A binder for this site on the ACT domain-containing protein from a Bacteroidales bacterium faced a mixed chemical surface. The target's strands displayed aromatic and aliphatic side chains, which favor being covered, among hydroxyls and charges, which are costly to take out of water unless they find a partner. All structures and binding effects described here were computed, and none was measured.

Target sequence: MLHQISIFIENKPGTLHETLGIIKQENLQIVASSISDTAEYGIYRVITQDPQAAYEALKKHSLTMIMSEVLAISLVNVVGTAADTISLFTQEGLNIEYLYSFMWHQNGILIMRTNDQDKAMEIVRKHQLHCLESADLKF

Starting minibinder, 85 residues: SVEEIKRNVKEEAINVAKARGHKAKVNVRSRGSRLFARVTFFTLGGKQLDILNIDLDMSEYAAGDQIVFTAIPKVLNRLKEIEAR

Modelled complex:
């Protein structure tokens, strides 16, 4: 699994821009990210090469953040692979809390957080899915 | 997991209070789908300032980070109220 940083974004104009400015100031390289908004706040979810170093750097700026484990599944060589891959998890009764995707070295990567990450890893092993770890995120 | 959510709420509540020049004692419990957090605020010298009780139904949220980010703004708002007194 990878470690993701979730950053709290206040429901005010310019707060995401301020957060992105801090990331730039700290020279952090974002591999992938996603923004999710509610009526009350936003959540900026980021994947970085060194999540612990990124967390420590960002914490200096009084950001409200948490770190979570996420699955990073490589989607190789198949049209419709994302939908087929997702159904492996939902068919076994997992609830997908969120997902997003990005391209990494010309492969589609699916980021997934579920309600039972241990069971999600069992499904990964059962179906011989390719999962990325931090070492795989070298440029 | 519920234990990750409880730990994150406790740690972030303490951090928010500390960043604003206060101390906080935080107790977080869960029962079924409900999360209960009691945050007691103190001055740096140990004088008790206020108590905030948070009660959330975790089943109303899609993800654990949403639960944490629903709880922590309540701590921030109470600190702002304390500081305005």
């Amino acid at each position: 699994m990878l470690h993701q940083i979730s950053i709290f974004i206040e429901n005010k104009p310019g707060t995401l821009h301020e957060t992105l400015g801090i990331i730039k100031q700290e020279n952090l390289q974002i591999v992938a990210s996603s923004i999710s908004d509610t009526a009350e706040y936003g959540i900026y979810r980021v994947i970085t090469q060194d999540p612990q170093a990124a967390y420590e750097a960002l914490k200096k700026h009084s950001l409200t953040m948490i770190m979570s484990e996420v699955l990073a599944i490589s989607l190789v060589n198949v049209v419709g692979t994302a939908a087929d891959t997702i159904s492996l998890f939902t068919q076994e009764g997992l609830n997908i809390e969120y997902l997003y995707s990005f391209m990494w070295h010309q492969n589609g990567i699916l980021i997934m957080r579920t309600n039972d990450q241990d069971k999600a890893m069992e499904i990964v092993r059962k179906h011989q899915l390719h999962c990325l770890e931090s070492a795989d995120l070298k440029f | 997991s519920v234990e990750e959510i409880k730990r994150n709420v406790k740690e972030e509540a303490i951090n928010v209070a500390k960043a604003r020049g206060h101390k906080a004692k935080v107790n977080v419990r869960s029962r079924g789908s409900r999360l209960f957090a009691r945050v007691t605020f103190f001055t740096l010298g140990g004088k008790q300032l206020d108590i905030l009780n948070i009660d959330l139904d975790m089943s109303e949220y899609a993800a654990g980070d949403q639960i944490v980010f629903t709880a922590i703004p309540k701590v921030l708002n109470r600190l702002k109220e304390i500081e305005a007194r």

In the starting model, the binder's second helix lay across the strands. Its F69 sat among target residues including F8, Y41, I43 and I66, while its D65 paired with target R45. The first helix and a loop added contacts around them.

The first mutant, E4D in the first helix with F69H in the second, was worth a look because it greatly impaired predicted binding. Binder E4 had formed a salt bridge with target R113, and F69 had covered the hydrophobic middle of the site. The mutant could not be placed reliably on the target, so its contacts were unknown. Aspartate has less reach than glutamate, and histidine is more polar than phenylalanine, so either edit could have been responsible. Neither was kept.

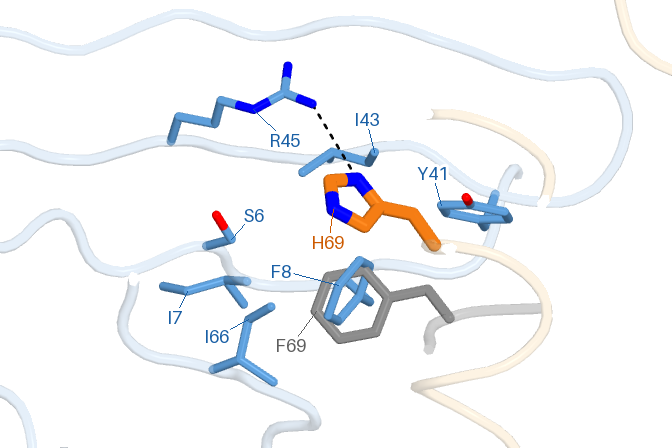
F69H with target S6, F8, Y41, I43 and I66, showing the old side chain in gray, the new one in orange and target residues in blue. Throughout, dashed lines are the polar contacts of just the one model drawn; the discussion ignores those that don't recur across predictions.

Introducing G64T and K80Y, at opposite ends of the second helix, gave an improvement in predicted binding. Binder G64 had only grazed target E97, whereas the threonine made a backbone hydrogen bond with it. Binder K80 had lacked a steady partner, whereas the tyrosine hydrogen-bonded to target E10 and K12. Elsewhere, binder E12 gained a hydrogen bond to the backbone of target M65, and binder I72 reached target F8. Securing the helix ends plausibly helped, though neither edit was tested alone. Both were carried forward.

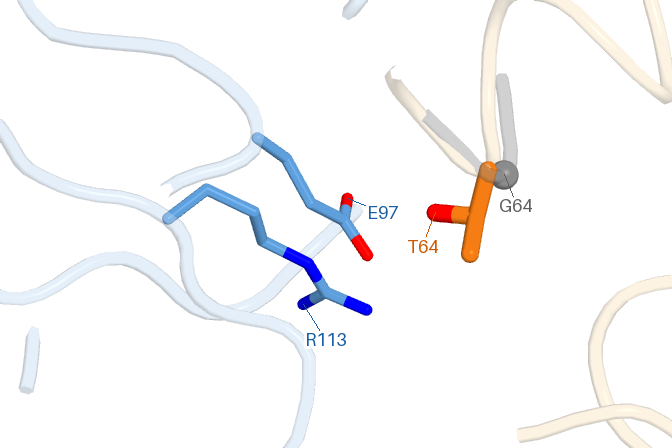
G64T on the binder, with target E97 and R113.

Scoring Q66E, in the second helix, suggested essentially unchanged binding relative to the best design so far. Like the glutamine, the glutamate made a backbone hydrogen bond with target Y41 and rested against target I43. The two side chains have nearly the same shape, and the added charge apparently found no use. The binder retained Q66.

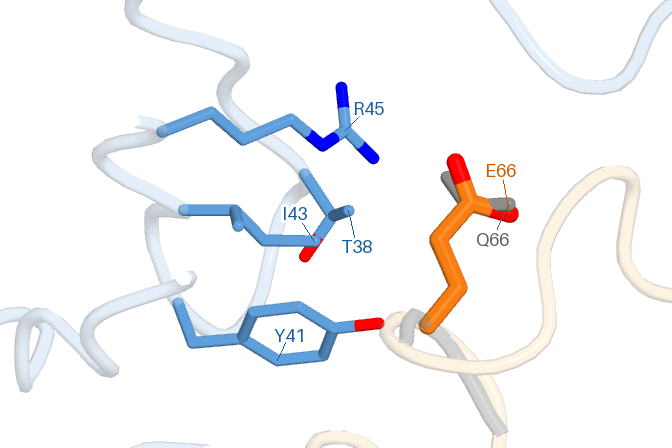
Q66E beside target T38, Y41, I43 and R45.

The next change was N8L in the first helix with I72R in the second, and the binder's predicted hold became far looser. Binder L8 touched target I66 as the asparagine had. Binder R72 kept the isoleucine's contacts with target F8 and T64 and added a hydrogen bond to the latter. However, binder E12 lost its links to target K59 and M65, and binder D65 came away from target I66. A long, charged side chain beside the hydrophobic patch may have shifted the fit, but N8L could not be excluded as the cause. Both edits were dropped.

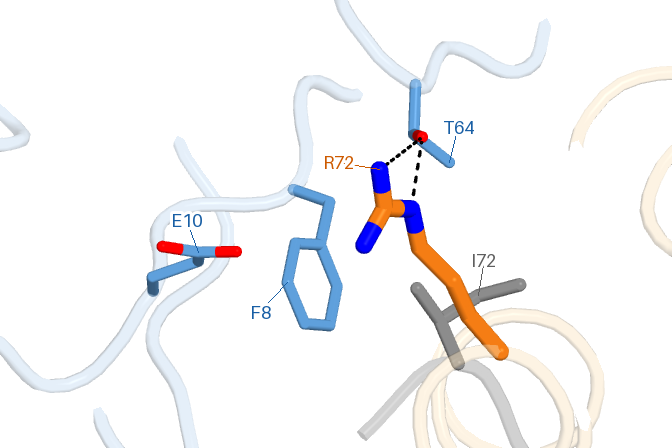
I72R with target F8, E10 and T64.

The modeled complex suggested that N15Q in the first helix with T70D in the second left binding about level with the best design so far. Binder N15 had scarcely reached target K59, while the longer glutamine lay against it and hydrogen-bonded to both K59 and the backbone of target L63. Binder D70 traded the threonine's hydrogen bond to target Y41 for simple packing and brought a negative charge near target E40. A gain and a penalty may have cancelled, and neither edit was retained.

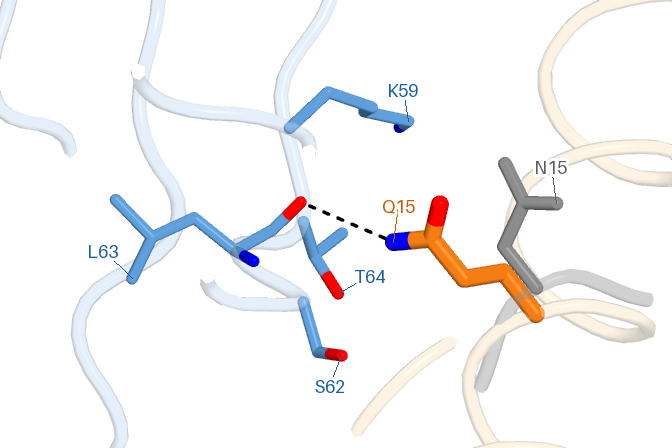
N15Q with target K59, S62, L63 and T64.

D57N in the third strand, paired with A63S in the loop before the second helix, deserved a look because it hardly moved predicted binding. Binder position 57 had no lasting contact with the target in either form. Serine at 63 kept the alanine's contact with target Y98 and also touched E97, but binder T64 lost its backbone hydrogen bond to that glutamate. The pair was set aside.

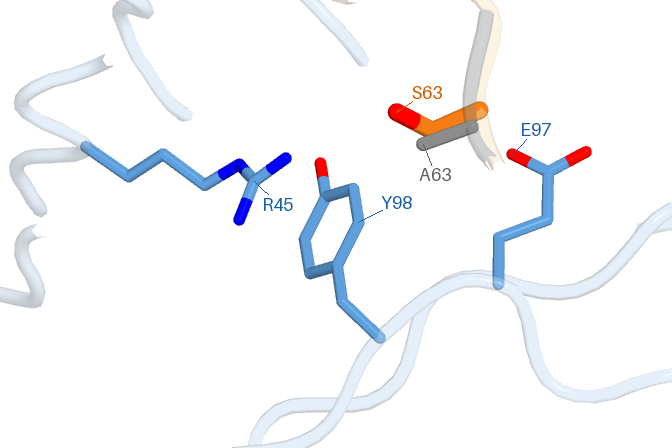
A63S, from the paired mutant, with target R45, E97 and Y98.

Introducing A63S alone gave no appreciable shift in predicted binding. The serine again touched target E97 as well as Y98, this time without costing binder T64 its hydrogen bond. The loop seemed to tolerate a small hydroxyl group without profiting from it, and A63 stayed.

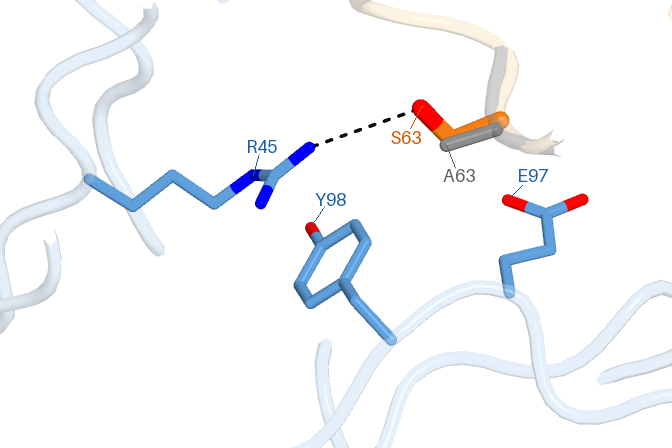
A63S as a single edit, with target R45, E97 and Y98.

Scoring V68T, in the second helix, suggested much poorer binding. The valine had leaned on target I66, and the mutant yielded no trustworthy bound arrangement. Threonine is almost the same shape as valine, with a hydroxyl replacing a methyl group, so the likely problem was polarity in a hydrophobic spot. Whether that upset the interface or the binder's own packing was unclear. The edit was discarded.

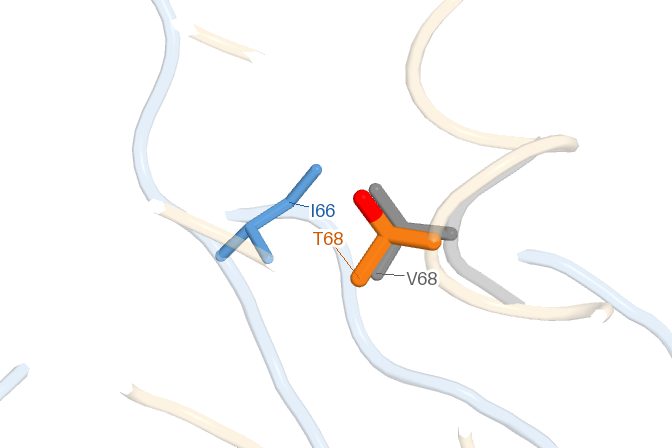
V68T next to target I66.

With the change E12L, in the first helix, the predicted hold on the target became tighter. The glutamate had made a salt bridge with target K59, a hydrogen bond to the backbone of target M65 and a contact with target T64. Leucine gave up the polar links and settled against target T64 and I66. Binder T70 gained packing against target Y41, while binder V68 eased away from target I66 and binder F69 from target T64. Exposed polar bonds must compete with water, so covering nonpolar surface was probably worth more here. E12L joined G64T and K80Y in the best design so far.

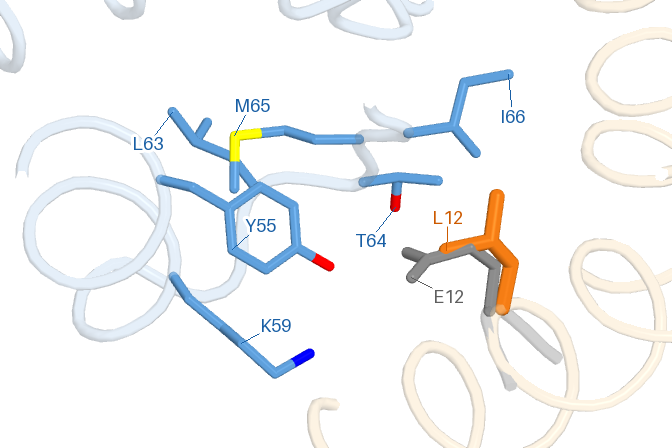
E12L with target K59, T64, M65 and I66.

The loop edit A63H merited a look because it sharply impaired predicted binding. Where alanine had touched only target Y98, histidine also lay against target E97 and hydrogen-bonded to its backbone and to target R45. Those added contacts did not explain the result. One possibility was that fitting a bulky polar ring there cost more than the new bonds returned. The edit was not kept.

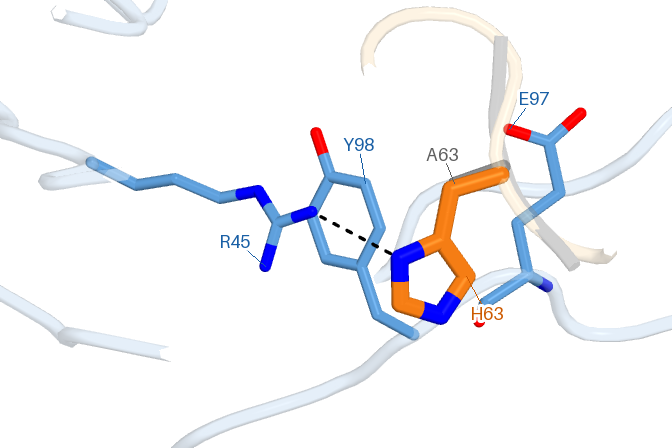
A63H with target R45, E97 and Y98.

Introducing A19N in the first helix with A63N in the loop produced a steep decline in predicted binding. Binder N19 made fuller contact with target S62 than alanine had, and binder N63 added a hydrogen bond to target R45 and a contact with E97. Meanwhile, binder T70 lost its packing against target Y41, as did binder L76 against target E10. A larger residue at 63 might have displaced the second helix, although the effects of the two edits could not be separated. Neither went forward.

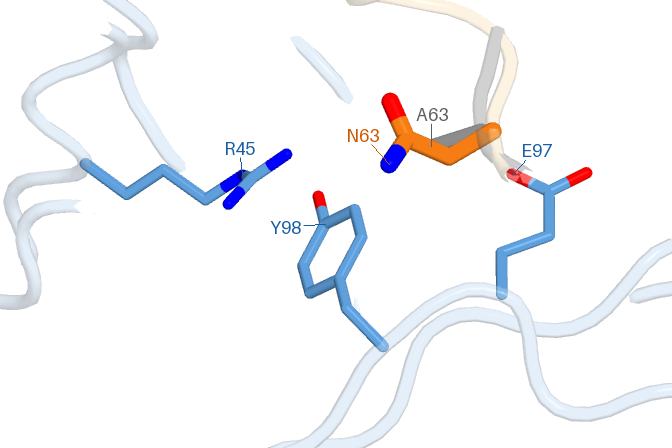
A63N with target R45, E97 and Y98.

Scoring Q66S, in the second helix, suggested poorer binding than that of the best design so far. The backbone hydrogen bond with target Y41 survived, but binder T70 no longer nestled against that ring. Since glutamate had been tolerated earlier, a longer side chain at 66 may have helped to support this part of the interface. Glutamine remained.

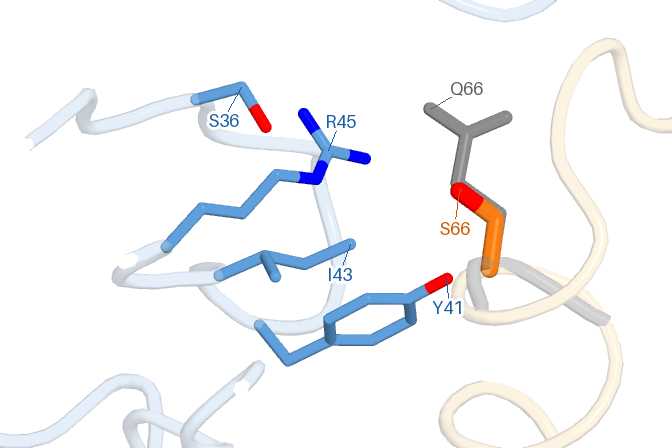
Q66S beside target S36, Y41, I43 and R45.

The change L12N, in the first helix, loosened the binder's predicted hold. Asparagine kept the contact with target T64 and recovered the hydrogen bond to the backbone of target M65, but lost target I66. Binder V68 and F69 regained their earlier contacts, while binder D65 and T70 lost packing against target I66 and Y41, respectively. Both glutamate and asparagine had now made that hydrogen bond and fared worse than leucine, which supported a preference for hydrophobic cover. L12 was retained.

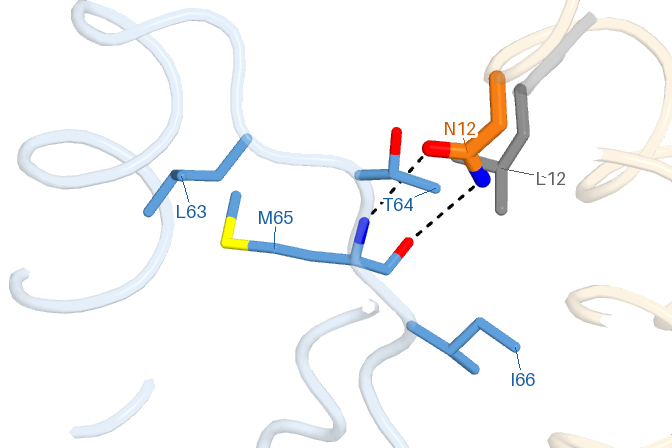
L12N with target L63, T64, M65 and I66.

Modeling suggested that D65N, early in the second helix, greatly loosened binding compared with the best design so far. The aspartate had formed a salt bridge with target R45, hydrogen-bonded to target S6 and lain against target I43 and I66. No dependable placement emerged for the mutant. Asparagine preserves the size of aspartate and can still form hydrogen bonds, so the missing negative charge was the likeliest cause. D65 stayed.

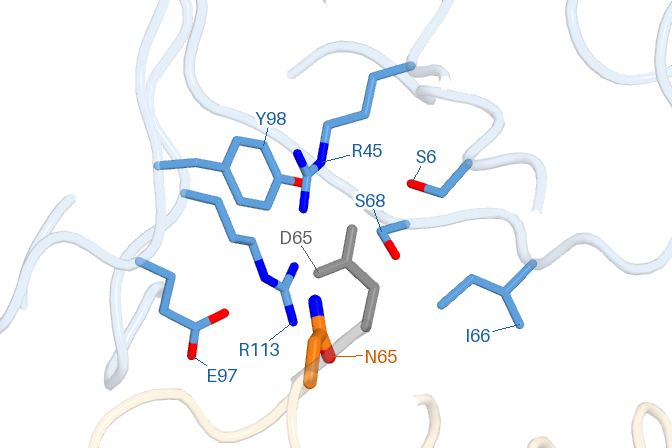
D65N with target S6, R45, I66 and neighboring residues.

F69G, in the second helix, was worth examining because it severely impaired predicted binding. The phenyl ring had contacted target S6, I7, F8, Y41, I43, M65 and I66, whereas glycine only brushed F8 and Y41. Binder L12 and D65 came into contact with target F8, and binder P73 and L76 lost it, suggesting a rearrangement around the gap. Glycine also tends to destabilize helices, which may have added to the cost. The edit was rejected.

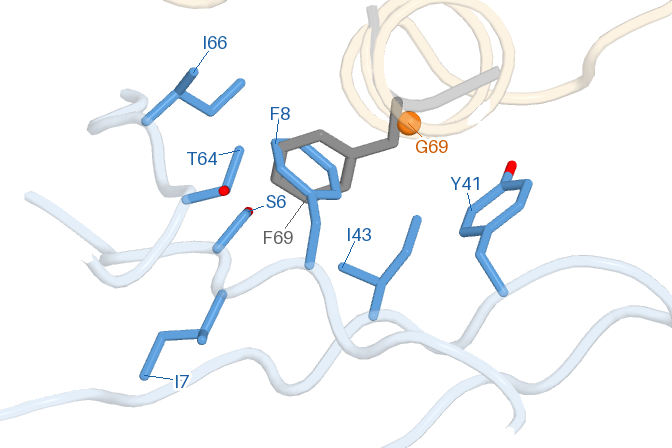
F69G among target S6, I7, F8, Y41, I43 and I66.

Introducing A63E in the loop with V68L in the second helix brought a large decline in predicted binding. Binder E63 gained a salt bridge with target R45 and a contact with E97, while L68, like the valine, only skimmed target I66. The first helix, however, lost the links from E4 to target R113, from N8 to target I66 and from L12 to target T64. This fitted the idea of limited room at binder position 63, though the larger leucine could also have moved the helices. Both edits were left behind.

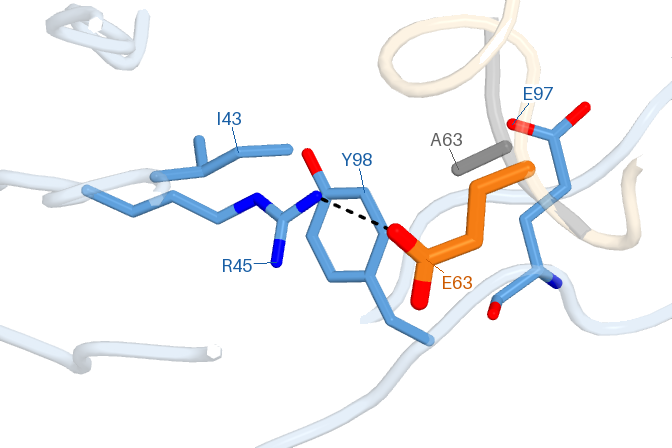
A63E with target I43, R45, E97 and Y98.

Scoring F69M, in the second helix, suggested poorer binding. Methionine still reached target S6, F8, Y41 and I43 but lost target I7, M65 and I66, although binder V68 regained its contact with I66. The predicted loss was milder than with glycine, as though a flexible hydrophobic chain could replace only part of a broad, flat ring. Phenylalanine was kept.

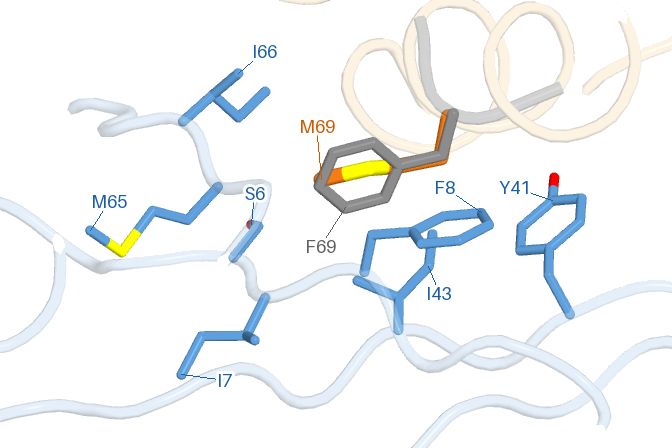
F69M among target S6, I7, F8, Y41, I43, M65 and I66.

The best design overall carried E12L, G64T and K80Y. It was predicted to bind far better than the starting design, and its interface was modeled with confidence.

Final sequence: SVEEIKRNVKELAINVAKARGHKAKVNVRSRGSRLFARVTFFTLGGKQLDILNIDLDMSEYAATDQIVFTAIPKVLNRLYEIEAR

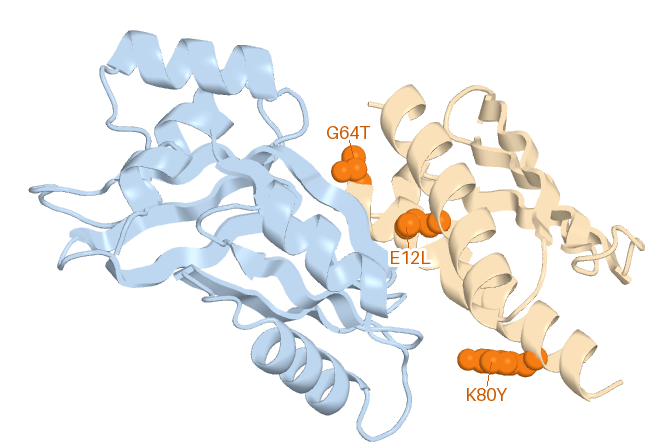
The whole final complex, with the target in pale blue, the binder in pale orange and the side chains changed by E12L, G64T and K80Y as orange spheres.

For this target, the predictions favored a binder built around an aromatic F69 over the hydrophobic strands and a negatively charged D65 beside target R45 and S6. Around that center, they preferred leucine at binder position 12, valine over threonine at 68, and glutamine or glutamate at 66. Threonine at 64 and tyrosine at 80 helped as a pair, offering hydrogen bonds to target E97 on one side and to E10 and K12 on the other. Binder position 63 did best when small, as alanine or serine.

The predictions disfavored removing the ring at 69, neutralizing 65, shortening 66 to serine, making 12 or 68 polar, and enlarging 63 beyond serine. Arginine at 72 was also suspect, though it was tried only alongside another edit. Extra hydrogen bonds and salt bridges often failed to improve predicted binding, especially when existing packing was lost elsewhere.